# Side-chain replacements in a nanobody against a Chloroflexia NUDIX protein

Target, a NUDIX domain-containing protein from a Chloroflexia bacterium: MSIRESARLIVINERDEIFLFKHEDTAPSDLANPGPRRYWVTPGGGVEPGETWEAAARRELWEETGIEGVPLGPWVWSREKDGVLFGEPVRSVERYYLVHVHGVAYSQANQLDYEREVYQQQRWWPQAEIAASEETFFPEDLASLLVPVLAGEIPAEPVALAR

Starting nanobody (VHH): QVQLQESGGGLVQPGGSLRLSCAASGSISDFNMLGWYRQPPGKQREWVATIFGENDPDYADSVKGRFAISRDNAKNTVYLQMNDLKPEDTAVYYCNARRRRTKSWGQGTQVTVSS

Predicted structure:
């Protein structure tokens, strides 16, 4: 079983909103167990061989959002899940890093062509609107997970996400 | 579409030093991520160092404290100073530049650390 490591970004602006991409999965990687077709997801992507988790997080932040000149914050959430990627068993390992930004405009200029094809929309979401929405968000329970983050509470250890 | 060309590789004894250069065919001033990767014999390519913006370097744990990345925008060149070289540093070293919608790789330069 292969391991795929991904660094994810919890990007929070001065209005306490989180930046998410809307993703449409038109070619599911697991045909027997396809996930939701449309969902909102944090920015992020794969850790390259030899990269530290933090280096990957910094790279993905810039590549997907164009945000620069901001420090990477702490690792606050962990997710590990077994799945299937293109017919092969895989263990996904994700680390979520907190990033606070102020007055930053989103840019698609640094996105790879693949990312543009699958990302249809991007939005700053207030936590209350996530909580009230019928749309699908990842990580699961995002609205609840954001409450301590927005209160400025940094856990002593990264919170292990159930799903 | 910037073209990248590495130079400065060669054979060096353990403990020695080399300075790699990566010359770009055009301006690098608008590149926010310039980096070095390496491919050891029989292994996959691995990250070595990245300089974010003008002066914010980061390094793989295996090279931290021994390698230094820098950029010179006037010369359109990225450097990797490699000190205290070890046999496990033997690899083909590739320069990488990332900007709008593209990333560019050089052709590589061989570094061999051997007595």
């Amino acid at each position: 079983m292969s391991i795929r490591e991904s660094a994810r970004l919890i990007v929070i602006n001065e209005r306490d909103e989180i930046f998410l991409f809307k993703h449409e999965d038109t070619a599911p990687s697991d045909l027997a167990n396809p996930g939701p077709r449309r969902y909102w997801v944090t920015p992020g992507g794969g850790v390259e061989p030899g990269e530290t988790w933090e280096a990957a997080a910094r790279r993905e932040l810039w590549e997907e959002t164009g945000i620069e000149g901001v420090p990477l914050g702490p690792w606050v959430w962990s997710r590990e899940k077994d799945g299937v990627l293109f017919g092969e068993p895989v263990r996904s390992v994700e680390r979520y890093y907190l990033v606070h930004v102020h007055g930053v405009a989103y840019s698609q200029a640094n996105q790879l062509d693949y990312e543009r094809e699958v990302y249809q929309q991007q939005r700053w979401w207030p936590q209350a609107e996530i909580a009230a929405s019928e749309e699908t968000f990842f990580p699961e329970d995002l609205a609840s997970l954001l409450v301590p983050v927005l209160a400025g509470e940094i856990p002593a250890e990264p919170v292990a996400l159930a799903r | 579409q910037v073209q990248l060309q590495e130079s400065g590789g060669g054979l060096v004894q353990p403990g020695g030093s080399l300075r790699l250069s990566c010359a770009a065919s055009g301006s690098i001033s608008d590149f926010n991520m310039l980096g070095w990767y390496r491919q050891p014999p029989g292994k996959q390519r691995e990250w070595v160092a990245t300089i974010f913006g003008e002066n914010d370097p980061d390094y793989a744990d295996s090279v931290k404290g021994r390698f230094a990345i820098s950029r010179d925008n006037a010369k359109n060149t990225v450097y990797l100073q490699m000190n205290d070289l070890k046999p496990e540093d033997t690899a083909v070293y590739y320069c990488n530049a990332r900007r709008r919608r593209t990333k560019s790789w050089g052709q590589g330069t061989q570094v061999t650390v051997s007595s």

The site comprised a helical stretch of the target, from Ala55 to Glu64, and neighbouring loops. In the starting model, the binder's CDR2 residues Phe52, Asp56 and Asp58 met target Arg58, while Asn32 and Met33 of CDR1 lay against target Trp62. Arg98 of CDR3 paired with target Glu48 and Glu63, and the binder's framework covered the target loop around Pro49. Numbering is sequential along each chain and follows no antibody scheme.

All structures and outcomes were computed, and no binding was measured. Each mutant was compared with the current lead, initially the starting nanobody.

## 1. F52V

F52V was predicted to be far worse. The binder's Phe52 had rested against target Arg58, and the mutant could not be placed reliably on the target. Valine is short and branched, so it probably could not replace the broad face that an aromatic ring offers an arginine. The replacement was discarded.

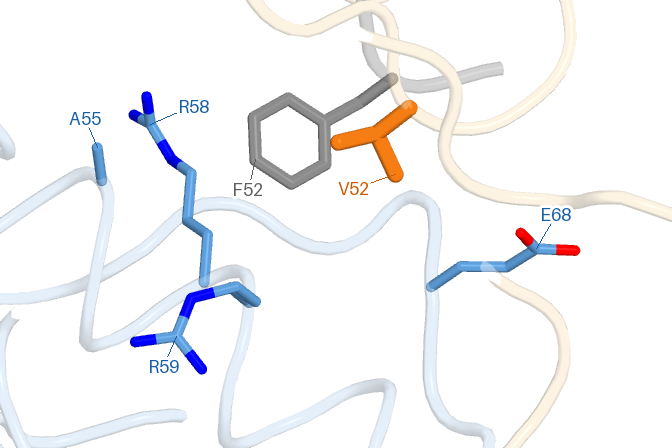
F52V near target Ala55, Arg58, Arg59 and Glu68, with the old side chain gray, the new one orange and target residues blue. Here and below, any dashes link polar atoms that lie close in one sampled model; the text goes by what most predictions agree on, which may be fewer bonds.

## 2. M33N/D58S

When M33N/D58S was introduced, predicted binding was greatly weakened. Binder Met33 had lain against target Arg59 and Trp62, and binder Asp58 had formed a salt bridge with target Arg58. No dependable complex emerged, and the lead was unchanged. Lost nonpolar contact, lost charge or both could have been responsible.

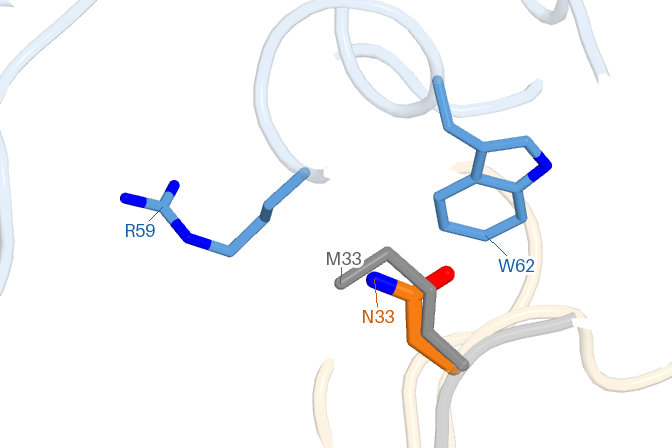
M33N beside target Arg59 and Trp62, with the mutant laid onto the earlier design's pose.

## 3. M33L/D56I

Put simply, M33L/D56I made the binder stick far less tightly in the model. Leucine preserved the hydrophobic character of binder position 33, next to target Arg59 and Trp62, whereas isoleucine removed the carboxylate that Asp56 had offered target Arg58. The charge loss was the more drastic chemical change, but the binding mode became too uncertain to assign blame. Neither replacement was kept.

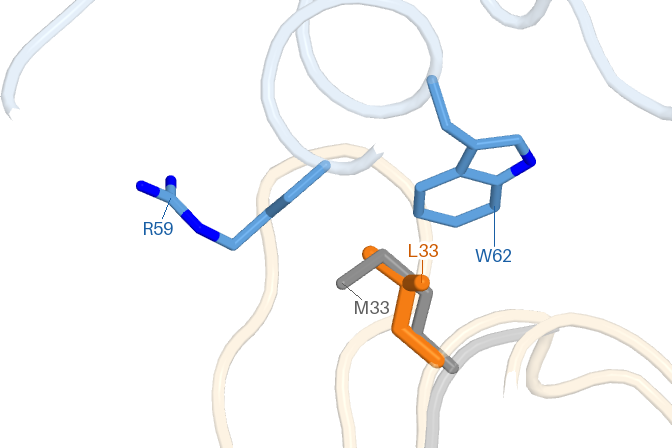
M33L beside target Arg59 and Trp62.

## 4. D56N/D58W

D56N/D58W was expected to impair binding severely. Both binder aspartates had formed salt bridges with target Arg58, and the mutant, which had no convincing docked position, was dropped. Asparagine retains the shape of aspartate without its charge, and tryptophan adds considerable bulk. Leaving the arginine without an acidic partner in CDR2 was a plausible cause.

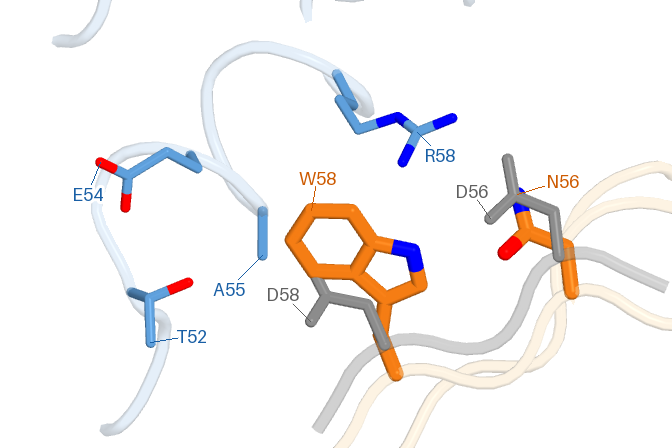
D56N and D58W near target Thr52, Glu54, Ala55 and Arg58.

## 5. M33R/R98K

The prediction for M33R/R98K was far worse. Binder Met33 had touched target Arg59 and Trp62, so an arginine there would bring like charges together. Binder Arg98, itself close to target Arg59, had bridged target Glu48 and Glu63, which lysine's smaller charged group may do less well. The model settled on no clear arrangement, and the lead stood.

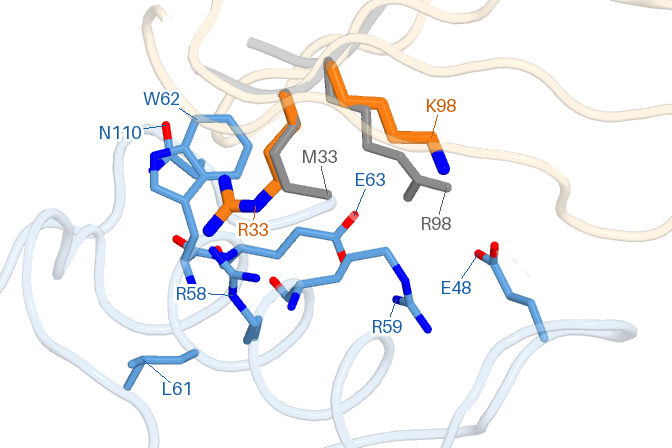
M33R and R98K near target Glu48, Arg59, Trp62 and Glu63, with the mutant laid onto the earlier design's pose.

## 6. D56Y/R98M

With D56Y/R98M in the current lead, modelled binding was much weaker. The replacements removed the charges that had linked binder Asp56 to target Arg58 and binder Arg98 to target Glu48 and Glu63. Neither tyrosine nor methionine can form a salt bridge, which may explain why no credible complex was obtained. The mutant was rejected.

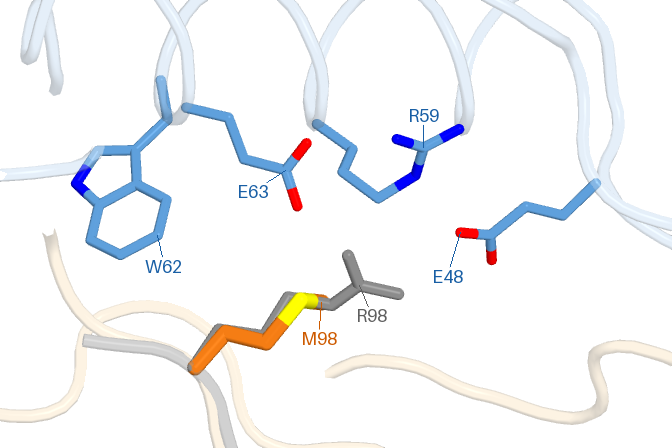
R98M near target Glu48, Arg59, Trp62 and Glu63, with the mutant laid onto the earlier design's pose.

## 7. F52W

In short, F52W made the binder hold the target far more tightly in the prediction. Where Phe52 had contacted only target Arg58, Trp52 also reached target Arg59 and Trp62. The larger indole ring probably covered the helix more fully, offering a flat surface suited to both arginine and aromatic side chains. The gain came even though binder Asp58 lost its salt bridge to target Arg58. This mutant became the current lead.

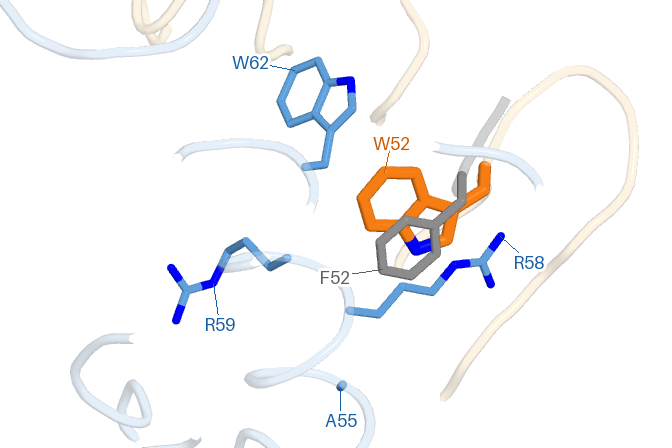
F52W against target Ala55, Arg58, Arg59 and Trp62.

## 8. N32H/D58L

N32H/D58L probably made little difference to binding, according to the model. Binder His32 stayed against target Trp62 and touched target Glu68, but lacked the hydrogen bond Asn32 had made to that glutamate. Binder Leu58 settled against target Ala55, which Asp58 had only grazed. Elsewhere, binder Arg100 gained contact with target Trp62 and a hydrogen bond to the backbone of target Glu63. Gains and losses may have cancelled, and Asp58 had no salt bridge to lose in this lead. The mutant was not adopted.

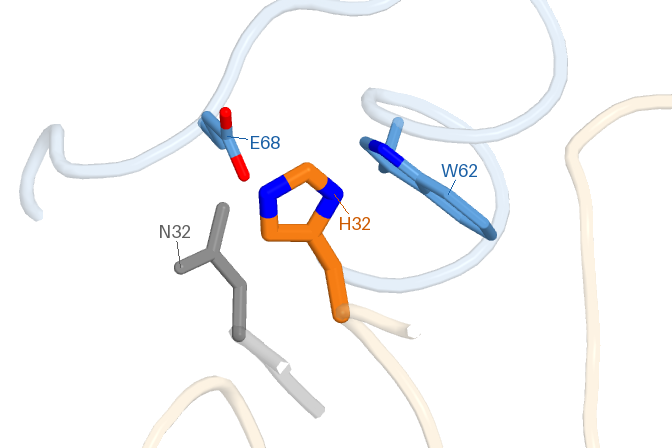
N32H beside target Trp62 and Glu68.

## 9. D58E/Y59D

For D58E/Y59D, the computed result was about the same. The longer Glu58 of the binder made fuller contact with target Ala55 than aspartate had, but formed no salt bridge. Binder position 59 had no consistent contact as either tyrosine or aspartate. The added negative charge apparently found no partner, and the lead was retained.

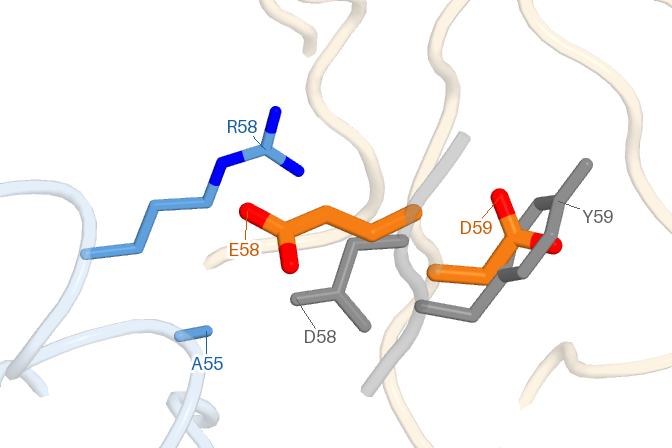
D58E and Y59D, shown with target Ala55 and Arg58.

## 10. W52Y/R101G

Introducing W52Y/R101G sharply weakened predicted binding, and the mutant, lacking a well-defined position on the target, was discarded. Binder Trp52 had spanned target Arg58, Arg59 and Trp62, whereas binder Arg101 had made no lasting contact. The smaller ring was therefore the likelier cause, although glycine could also have loosened CDR3.

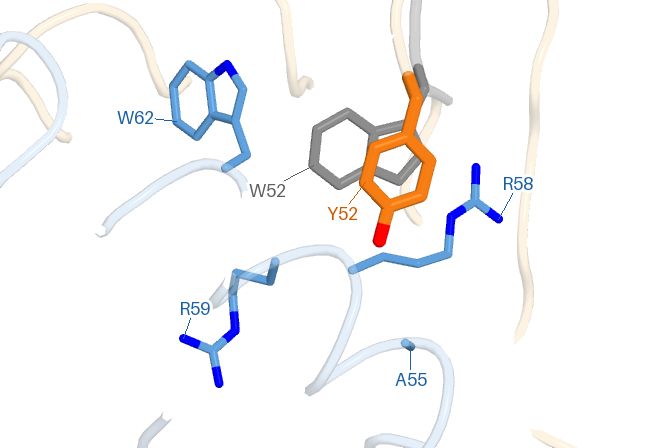
W52Y near target Ala55, Arg58, Arg59 and Trp62.

## 11. D30E

Put simply, D30E left the binder sticking about as before in the model. This CDR1 position made no persistent contact with the target in either form, so lengthening the acidic side chain had little to act on. It was not carried forward.

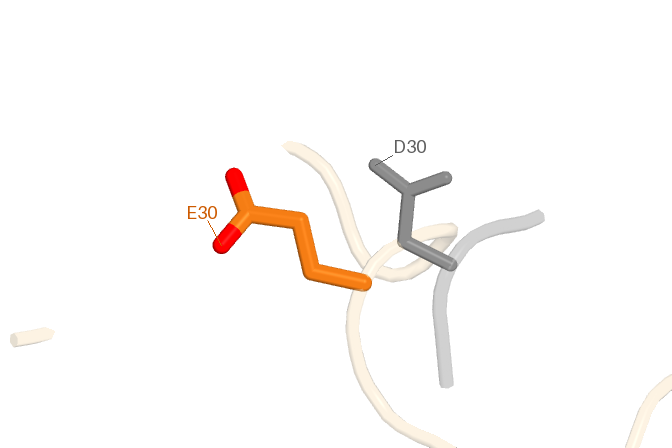
D30E, with no target residue close enough to be drawn.

## 12. W52H/D56F

W52H/D56F was expected to impair binding greatly. Histidine offered a smaller, more polar ring where binder Trp52 had covered target Arg58, Arg59 and Trp62, and phenylalanine could not maintain the salt bridge from binder Asp56 to target Arg58. Either change might have accounted for the absence of a reliable complex. The lead was unchanged.

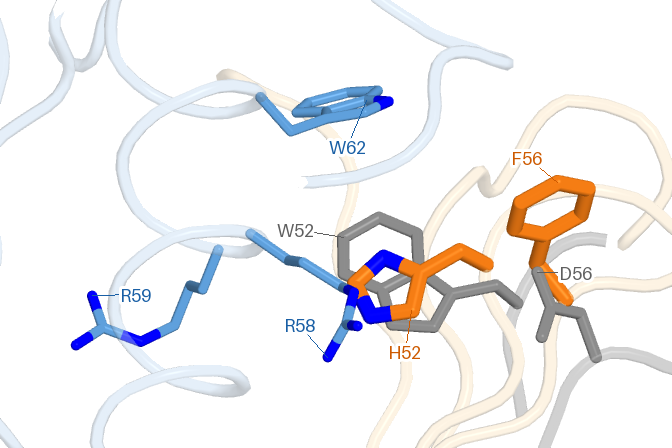
W52H and D56F near target Arg58, Arg59 and Trp62.

## 13. R100D/R101K

R100D/R101K was predicted to be better. Binder Lys101 formed a salt bridge with target Asp113, despite lying near the like charge of target Arg116; Arg101 had made no stable contact. Binder Asp100, like the arginine before it, only brushed target Trp62 and Asn110, and now also Ala109. Binder Asp58 regained its salt bridge to target Arg58, while binder Tyr37 and Arg98 lost their bonds to target Glu48. The new charge pairs may have outweighed those losses, but neither replacement was tested alone. Both entered the current lead.

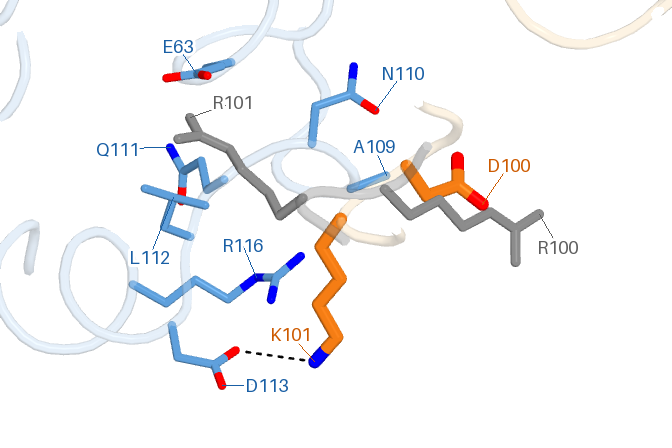
R100D and R101K near target Ala109, Asn110, Asp113 and Arg116.

## 14. D56Y/R98Y

When D56Y/R98Y was introduced, computed binding was far weaker. Binder Asp56 had paired with target Arg58, and binder Arg98 had paired with target Glu63 while lying against target Trp62. The mutant could not be docked with any certainty and was dropped, suggesting that aromatic bulk did not substitute for this combination of charges.

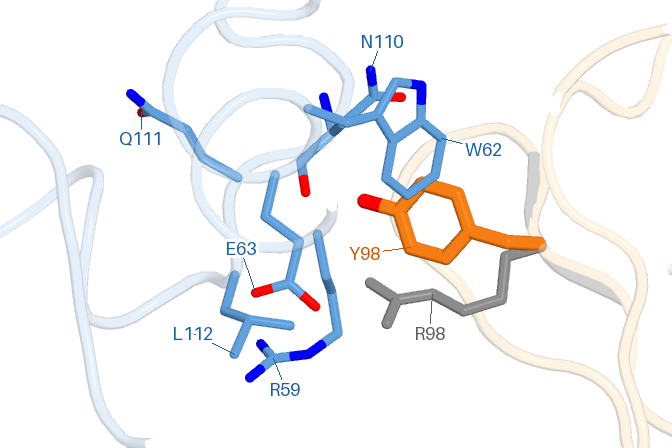
R98Y near target Arg59, Trp62 and Glu63, with the mutant laid onto the earlier design's pose.

## 15. D100Q

In plain terms, D100Q made the binder stick less tightly in the prediction. Binder Gln100 shifted from the aspartate's light contacts with target Trp62, Ala109 and Asn110 to equally light ones along Trp62 to Gly66. Binder Arg98 recovered its salt bridge to target Glu48, but those from binder Asp58 to target Arg58 and binder Lys101 to target Asp113 disappeared. The cost seemed indirect, as glutamine made no firm contact to offset these losses. The lead kept Asp100.

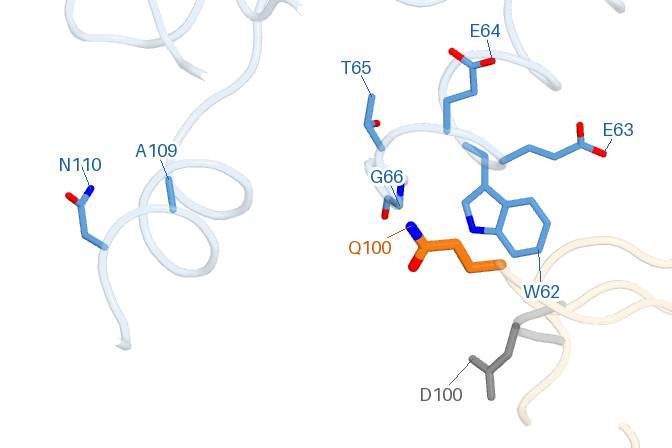
D100Q near target Trp62 to Gly66, Ala109 and Asn110.

## 16. M33L/D100R

M33L/D100R probably improved binding, by the model's estimate. Binder Leu33 kept methionine's contacts with target Arg59 and Trp62. Where Asp100 had only skimmed the surface, the restored Arg100 lay against target Trp62 and Gly66 and donated a hydrogen bond to the backbone of target Glu64. Binder Tyr37 and Arg98 re-engaged target Glu48, binder Asp58 added contact with target Ala55, and the Lys101 salt bridge survived.

Arginine's reach may have helped, but it had made little contact in an earlier lead, so the credit could not be divided between the replacements. The tolerance of Leu33 here pointed to D56I as the likelier problem in mutant 3, although the backgrounds differed. Both replacements were kept.

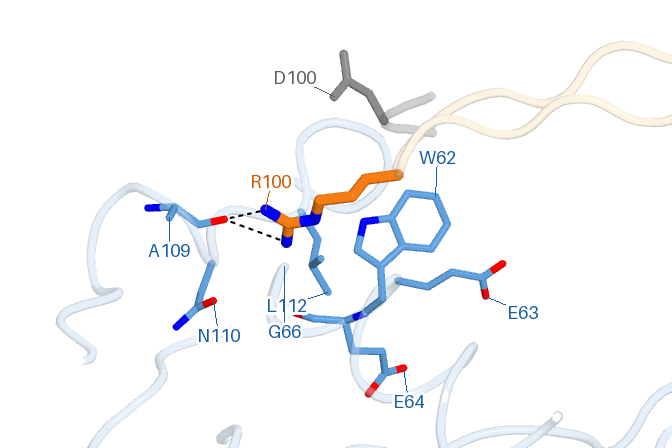
D100R near target Trp62, Glu64 and Gly66, with the old binder laid onto the new pose.

## The final design and what the target favored

The last mutant was the best overall. It differed from the start by M33L/F52W/R101K and was predicted to bind far better, with a well-defined interface.

Final sequence: QVQLQESGGGLVQPGGSLRLSCAASGSISDFNLLGWYRQPPGKQREWVATIWGENDPDYADSVKGRFAISRDNAKNTVYLQMNDLKPEDTAVYYCNARRRKTKSWGQGTQVTVSS

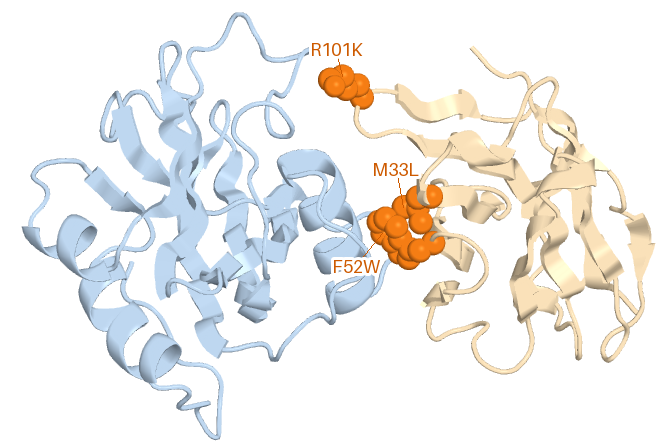
The final complex, with the target pale blue, the binder pale orange and side chains that differ from the start as orange spheres.

The predictions favored a large aromatic residue at binder position 52, with tryptophan covering target Arg58, Arg59 and Trp62. Beside it, they favored a nonpolar side chain at position 33, either leucine or methionine. Binder Asp56 and Arg98 appeared to supply the main charge pairs, with target Arg58 and with target Glu48 and Glu63, respectively. Every mutant that altered either fared far worse, though each carried a second replacement.

In CDR3, the best model combined Arg100, reaching the target backbone at Glu64, with Lys101, paired to target Asp113. Binder Tyr37, Gln44, Glu46 and Trp47 held the target loop from Glu48 to Glu51 but were never varied. Binder positions 30, 32 and 59 tolerated the changes tried, as did position 58 once Trp52 was present.

The predictions argued against smaller side chains at binder position 52 and glutamine at 100. Less directly, they argued against polar or positive residues at 33 and against giving up the acid at 56 or the arginine at 98.